# Design review: a minibinder against a DUF4154 domain-containing protein

The target was a DUF4154 domain-containing protein from Bacteroidota.

Target sequence: MNWWYSLRKFFFLQTFNAIRAKEHSFVNWEKVKTVSILLADNSATSQQELNEAIQFLAKENRAVVLLSFTEQEKVEGSEQLFSKKSLNWCFVPEGIAVTNFCNAKSDVLFAFYKHENLTMDFIVKQSSAKCRVGIFSEAKTDNFELMINPPTENILSLKKLIEQSITYLQKTEN

Starting binder sequence: MSERERLEFLIIDIVIEPSDDDDDDAIREQVLLRLRRREGETEEEFLERGERIIERIKEDFNKKNGVRIRTRIVPVYRRRR

Predicted complex (target, then binder):
């Protein structure tokens, strides 16, 4: 079993490392019109929590593009959900929901996941978003333009993580 | 190893911590920004841009009580293609 994981990760890395480098930059928050949100666990973020974040972002007519991983096996036809059935044998996500999300030319991508997640790493690297925002990890410095590590004992809500990130995005230059 | 290297990124590391020395939490927040050098931007212009971003962040925290901010800028060189 463990050697099979190592083999699968080896082939994942071949595909992952082949992803063409894209141009990423900071965008000053005042100019942000489209935001992508990537959720590594659909059940970990309540619908109320998600709605609060979306309503906050919509205050200045911002568009929100959402992609969420679900443990449910059947997600046929969903534009916002994908599951294990959407992954190939080496953790690489496939399918129209993931492709459309990665092709979106959003100004900012928020992808707050703490644990190792090869599939999420792939989506973030493949993303066409200008500025990618995530949780601090020394191993992922190439995948994000901005990383935050709130040292709170409580898990911050999605809205709070976004608000915290915005304070730094407001200080950057285009 | 002697190939030409170019300053391509600045890593801005920001640590925000409580000012109270009796606080058992040594770090309140850590943030990392990865700035990419622009086309046509000189190394000096890039470093100055990084410093301006740091100063703007410091100004925000200088207005707040109860926190101390430490910043570090780390140049990252890459092989020119």
């Amino acid at each position: 079993m463990n050697w099979w994981y190592s083999l699968r990760k080896f082939f994942f890395l071949q595909t992952f490392n082949a992803i063409r480098a894209k141009e990423h930059s900071f965008v000053n928050w005042e100019k942000v019109k489209t935001v992508s949100i990537l959720l590594a666990d659909n059940s970990a973020t309540s619908q109320q929590e998600l709605n609060e974040a979306i309503q906050f972002l919509a205050k200045e007519n911002r568009a929100v593009v959402l992609l969420s991983f679900t443990e449910q096996e059947k997600v046929e036809g969903s534009e916002q959900l994908f599951s294990k059935k959407s992954l190939n044998w080496c953790f690489v996500p496939e399918g129209i929901a993931v492709t459309n999300f990665c092709n979106a030319k959003s100004d900012v991508l928020f992808a707050f996941y703490k644990h190792e997640n090869l599939t999420m790493d792939f989506i973030v690297k493949q993303s066409s978003a200008k500025c990618r925002v995530g949780i601090f990890s020394e191993a992922k410095t190439d995948n994000f333009e901005l990383m935050i590590n709130p040292p709170t004992e409580n898990i911050l809500s999605l809205k709070k993580l976004i608000e915290q990130s915005i304070t730094y995005l407001q200080k950057t230059e285009n | 190893m002697s190939e030409r290297e170019r300053l391509e990124f600045l890593i801005i590391d920001i640590v925000i911590e409580p000012s109270d020395d009796d606080d058992d939490d040594a770090i309140r927040e850590q943030v990392l920004l990865r700035l990419r050098r622009r086309e046509g931007e000189t190394e000096e212009e890039f470093l100055e841009r990084g410093e301006r971003i740091i100063e703007r962040i410091k100004e925000d925290f200088n207005k707040k009580n109860g926190v101390r901010i430490r910043t570090r800028i780390v140049p990252v060189y890459r092989r020119r293609r």

All structures and changes in binding described here were predicted, not measured.

## The pairing strand and the helix

Trial 1, Glu29Ala/Leu33Val, was expected to be a far weaker binder than the starting design, which remained the incumbent. Both positions lay on the binder's second strand, which paired with a target strand. Glu29 had touched target Pro151 and hydrogen-bonded to target Gln164 and Tyr168, whereas alanine only grazed target Asn149. Val33 still met target Phe26 but lost target Leu146. Either shortened side chain could have been responsible.

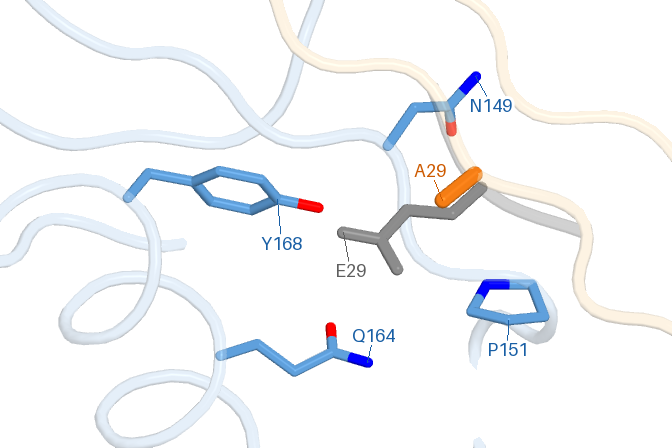
Glu29Ala, with the old side chain gray, the new one orange, and target Asn149, Pro151, Gln164 and Tyr168 blue. These views use one predicted model apiece and draw its polar contacts as dashes; the text counts only contacts that most of the models share.

In trial 2, Ile16Val/Ile57Phe gave a predicted stronger binder and became the incumbent. Val16, on the first strand, gave up a faint contact with target Tyr168. On the helix, Phe57 lay against target Tyr168 and Lys171, as isoleucine had. An aromatic ring may suit those neighbours, but neither substitution was tested alone.

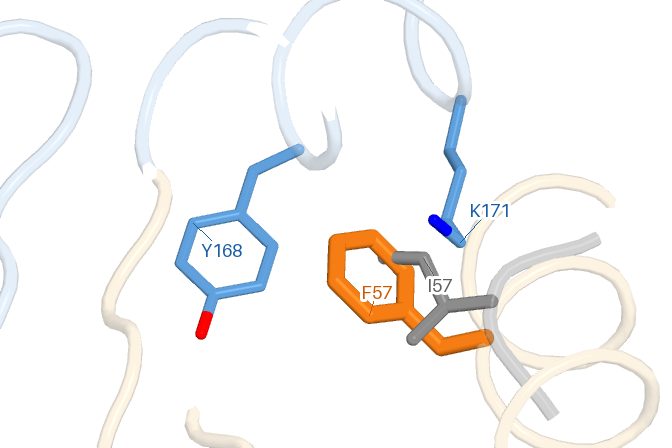
Ile57Phe beside target Tyr168 and Lys171.

Trial 3, Phe57Ile/Asp60Glu, was expected to bind about as well as the incumbent and was not kept. Ile57 retained the ring's partners, and the longer acid at helix position 60 preserved the salt bridge to target Lys171. This cast doubt on any need for phenylalanine at 57.

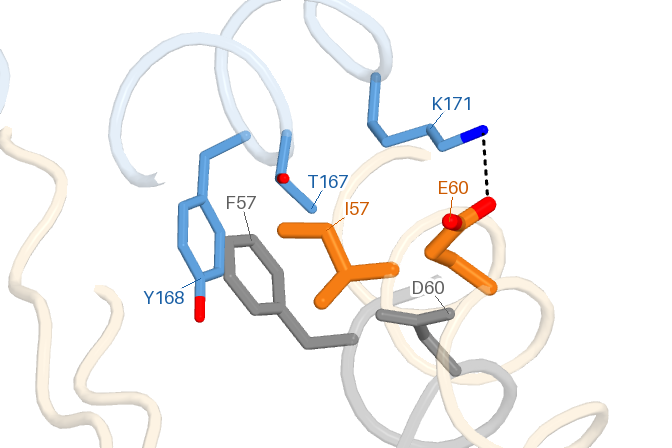
Phe57Ile/Asp60Glu near target Thr167, Tyr168 and Lys171.

Asp60Glu/Phe61Ile, in trial 4, was expected to make a weaker binder and was dropped. The bridge to target Lys171 again survived, while helix position 61 lost its light touch on target Tyr168. So small a change did not clearly explain the result.

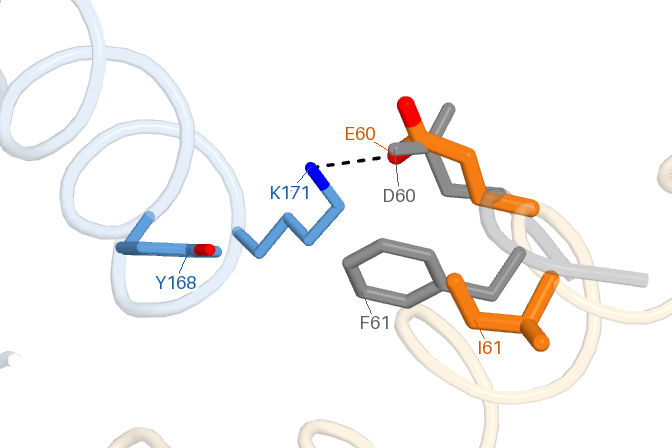
Asp60Glu/Phe61Ile with target Tyr168 and Lys171.

## The strand beside target Phe136

Trial 5 introduced Leu32Ala/Arg36Leu on the second strand; a weaker binder was predicted, and the incumbent stood. Ala32 kept leucine's contacts with target Phe136 and Met147, including the backbone hydrogen bond to the latter. Leu36 settled against target His24, which arginine had only brushed. Alanine may have buried too little nonpolar surface, although it lost no partner.

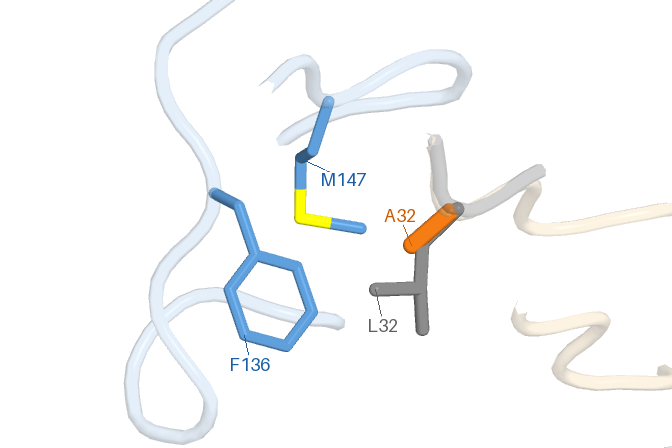
Leu32Ala against target Phe136 and Met147.

With Leu32Tyr/Leu33Val, trial 6 was also expected to be a weaker binder and was set aside. Tyr32 kept the old contacts and added target Asn149, but Val33 lost target Leu146 and Thr172, retaining only target Phe26. Both trials containing Val33 lost target Leu146, suggesting that leucine's reach mattered, though a second substitution was present each time.

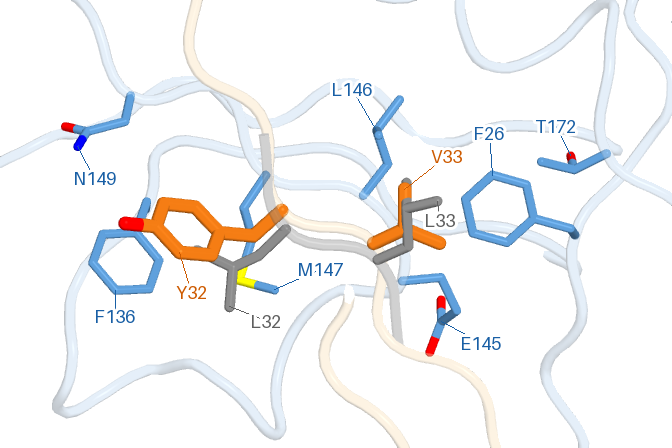
Leu32Tyr/Leu33Val among target Phe26, Phe136, Leu146, Met147, Asn149 and Thr172.

Trial 7, Arg28Leu/Gln30Arg, was expected to be a stronger binder and took over as the incumbent. Position 28, early in the second strand, only skimmed target Pro151 before and after. Arg30 kept the backbone hydrogen bond to target Asn149, lost glutamine's additional hydrogen bond there, and gained contact with target Phe136. Arginine can lie favorably against an aromatic ring, a plausible but unisolated cause. Elsewhere, binder Arg38 gained a hydrogen bond and Arg52 a salt bridge to target Glu173.

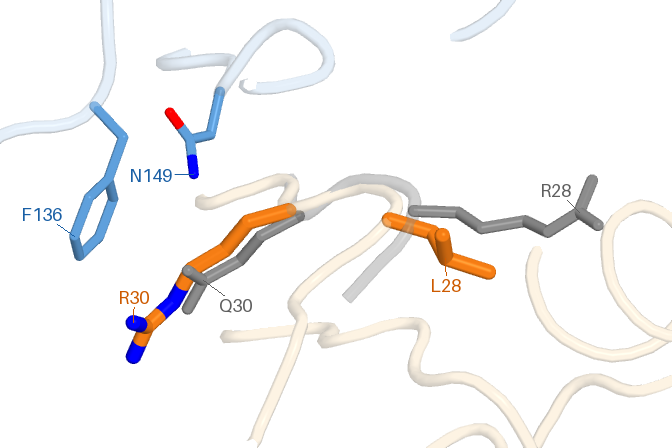
Arg28Leu/Gln30Arg with target Phe136 and Asn149.

## The helix and the other strands

For trial 8, Asp60Glu/Pro75Lys, predicted binding was essentially unchanged, and the incumbent stayed. Glu60 bridged to target Lys171 just as aspartate had, and position 75, on the third strand, had no lasting target contact in either form. Either acid seemed able to serve at 60.

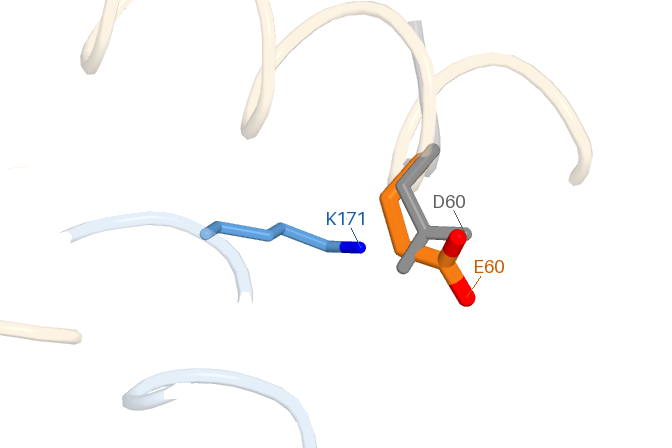
Asp60Glu next to target Lys171.

Asp13Arg/Glu17Arg, in trial 9, gave what was expected to be a much weaker binder and was discarded. Neither first-strand acid had steadily contacted the target. Arg13 gained a salt bridge to target Glu138 and Arg17 found no partner, while binder Leu32 and Leu33 lost target Thr141 and Leu146, respectively. Reversing two charges may have disturbed the binder's fold or placement by more than the new bridge could repay.

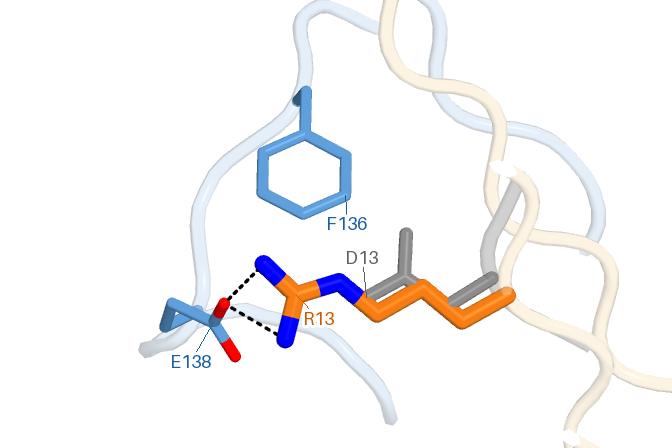
Asp13Arg near target Phe136 and Glu138.

## Around target Tyr168

Trial 10, Arg30Asp/Val31Ile, yielded a predicted weaker binder and was not adopted. Valine had touched only target Tyr168, and Ile31 added target Leu146, Ile148 and Gln164. Asp30 hydrogen-bonded to target Asn149 but lost target Phe136, and the links from binder Arg38 and Arg52 to target Glu173 disappeared. Undoing the contacts gained in trial 7 may have outweighed the extra packing, or isoleucine itself may have fitted poorly.

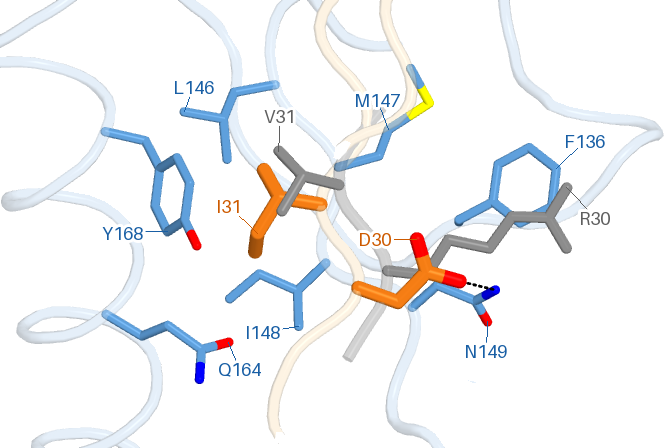
Arg30Asp/Val31Ile among target Phe136, Leu146, Ile148, Asn149, Gln164 and Tyr168.

Phe61Ile/Lys64Arg, in trial 11, was expected to be a comparable binder, leaving the incumbent in place. Ile61 lost the ring's contact with target Tyr168, and loop position 64 engaged the target with neither side chain. Phe61 thus looked dispensable here, making it hard to blame trial 4 on its loss alone.

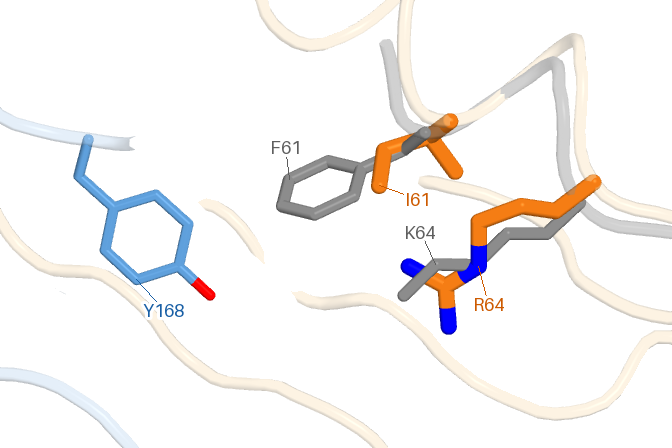
Phe61Ile/Lys64Arg with target Tyr168.

## Along the pairing strand to target Asp142

Trial 12 made Leu28Phe/Arg34Gln; a far weaker binder was expected, and neither substitution was kept. Position 28 still only grazed target Pro151. Arg34 had rested against target Asp142 and Glu145, forming a salt bridge with the former. Glutamine kept the backbone pairing with target Glu145 and hydrogen-bonded to the backbone of target Thr141 and Phe144, but lost the bridge. Neutral hydrogen bonds were probably a poor exchange at this acidic patch.

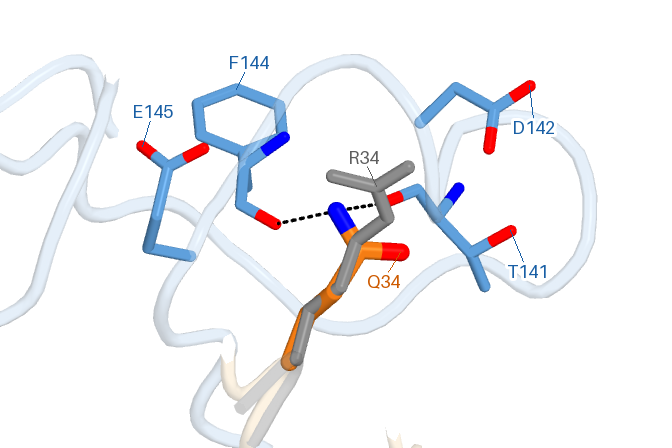
Arg34Gln beside target Thr141, Asp142, Phe144 and Glu145.

In trial 13, Asp21Thr/Val31Ile sharply weakened predicted binding and was rejected. Loop position 21 had no stable target contact either way, and Ile31 this time met only target Tyr168, like valine. Binder Leu32 lost target Thr141 and binder Phe61 lost target Tyr168, but these shifts did not readily explain so large a decline.

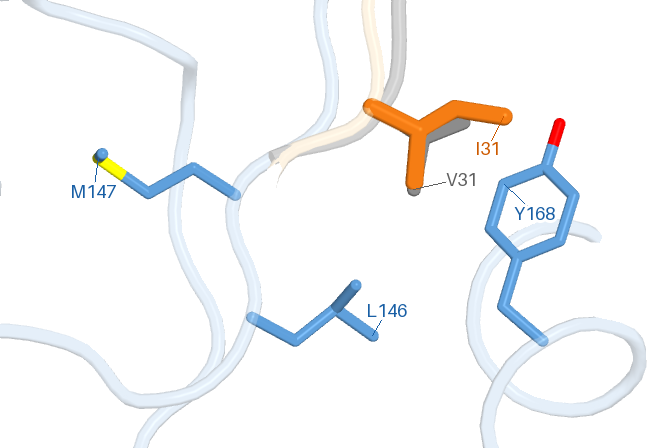
Val31Ile near target Leu146, Met147 and Tyr168.

Trial 14, Leu32Phe/Arg34Lys, was expected to be a weaker binder, so the incumbent held. Phe32 retained leucine's contacts with target Phe136, Thr141 and Met147. Lys34 kept the salt bridge to target Asp142 but no longer nestled against that residue. Charge alone may not have replaced arginine's broad guanidinium group, although the bulkier Phe32 could equally have been the cause.

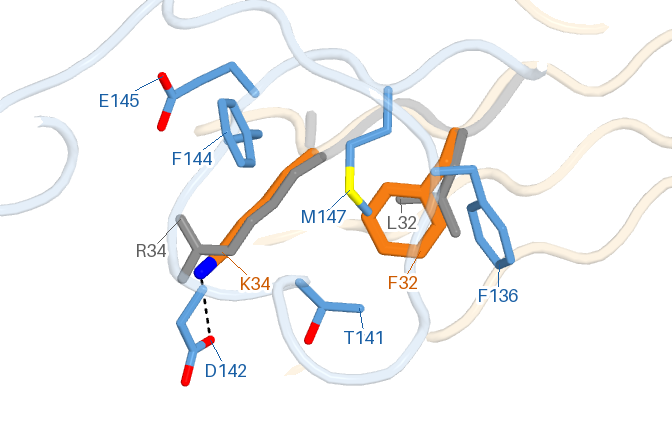
Leu32Phe/Arg34Lys with target Phe136, Thr141, Asp142, Glu145 and Met147.

Leu32Met/Arg34Pro, in trial 15, was expected to be a far weaker binder and was not retained. Both original residues had made backbone hydrogen bonds to the target strand, but the variant could not be placed reliably, so its contacts were unknown. Proline lacks both a charge and a backbone amide hydrogen, and plausibly broke the pairing at target Glu145.

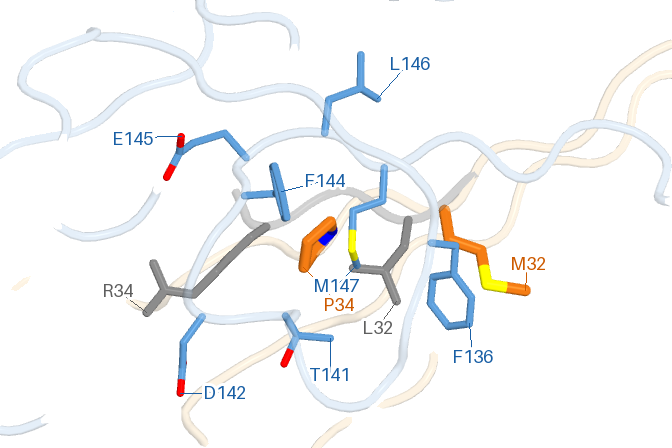
Leu32Met/Arg34Pro with target Phe136, Asp142, Glu145, Leu146 and Met147.

## The whole interface

The best design came from trial 7. It carried Ile16Val/Arg28Leu/Gln30Arg/Ile57Phe and was expected to be a stronger binder than the starting design.

Final binder sequence: MSERERLEFLIIDIVVEPSDDDDDDAILERVLLRLRRREGETEEEFLERGERIIERFKEDFNKKNGVRIRTRIVPVYRRRR

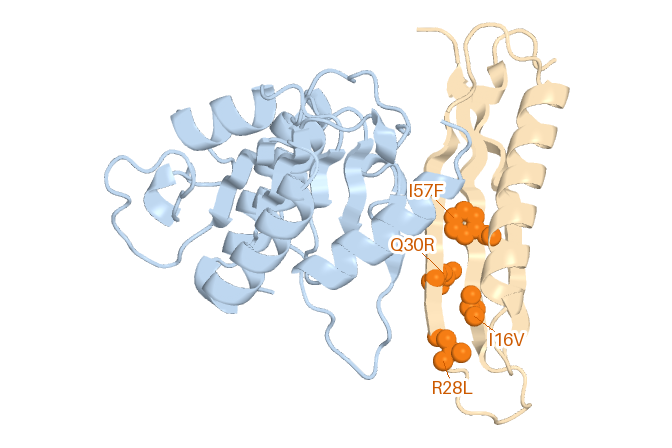
The final complex, with the target pale blue, the binder pale orange and side chains that differ from the start as orange spheres.

The predictions favored a binder strand paired with the backbone of target Glu145, Met147 and Asn149. Along it, they favored Glu29 for a hydrogen bond to target Tyr168, a compact Val31, Arg30 and a medium-sized nonpolar Leu32 against target Phe136, Leu33 spanning target Phe26 and Leu146, and a positive Arg34 at target Asp142. On the helix, the favored design offered a hydrophobic residue at 57 to target Tyr168, an acid at 60 to target Lys171, and arginines to target Glu173.

Predicted binding fell in designs that shortened 29 or 33, placed an acid at 30 or isoleucine at 31, replaced Leu32 or Arg34, or changed the acids at 13, 17 and 21. Because every trial paired two substitutions, each of these single-position preferences remained an inference.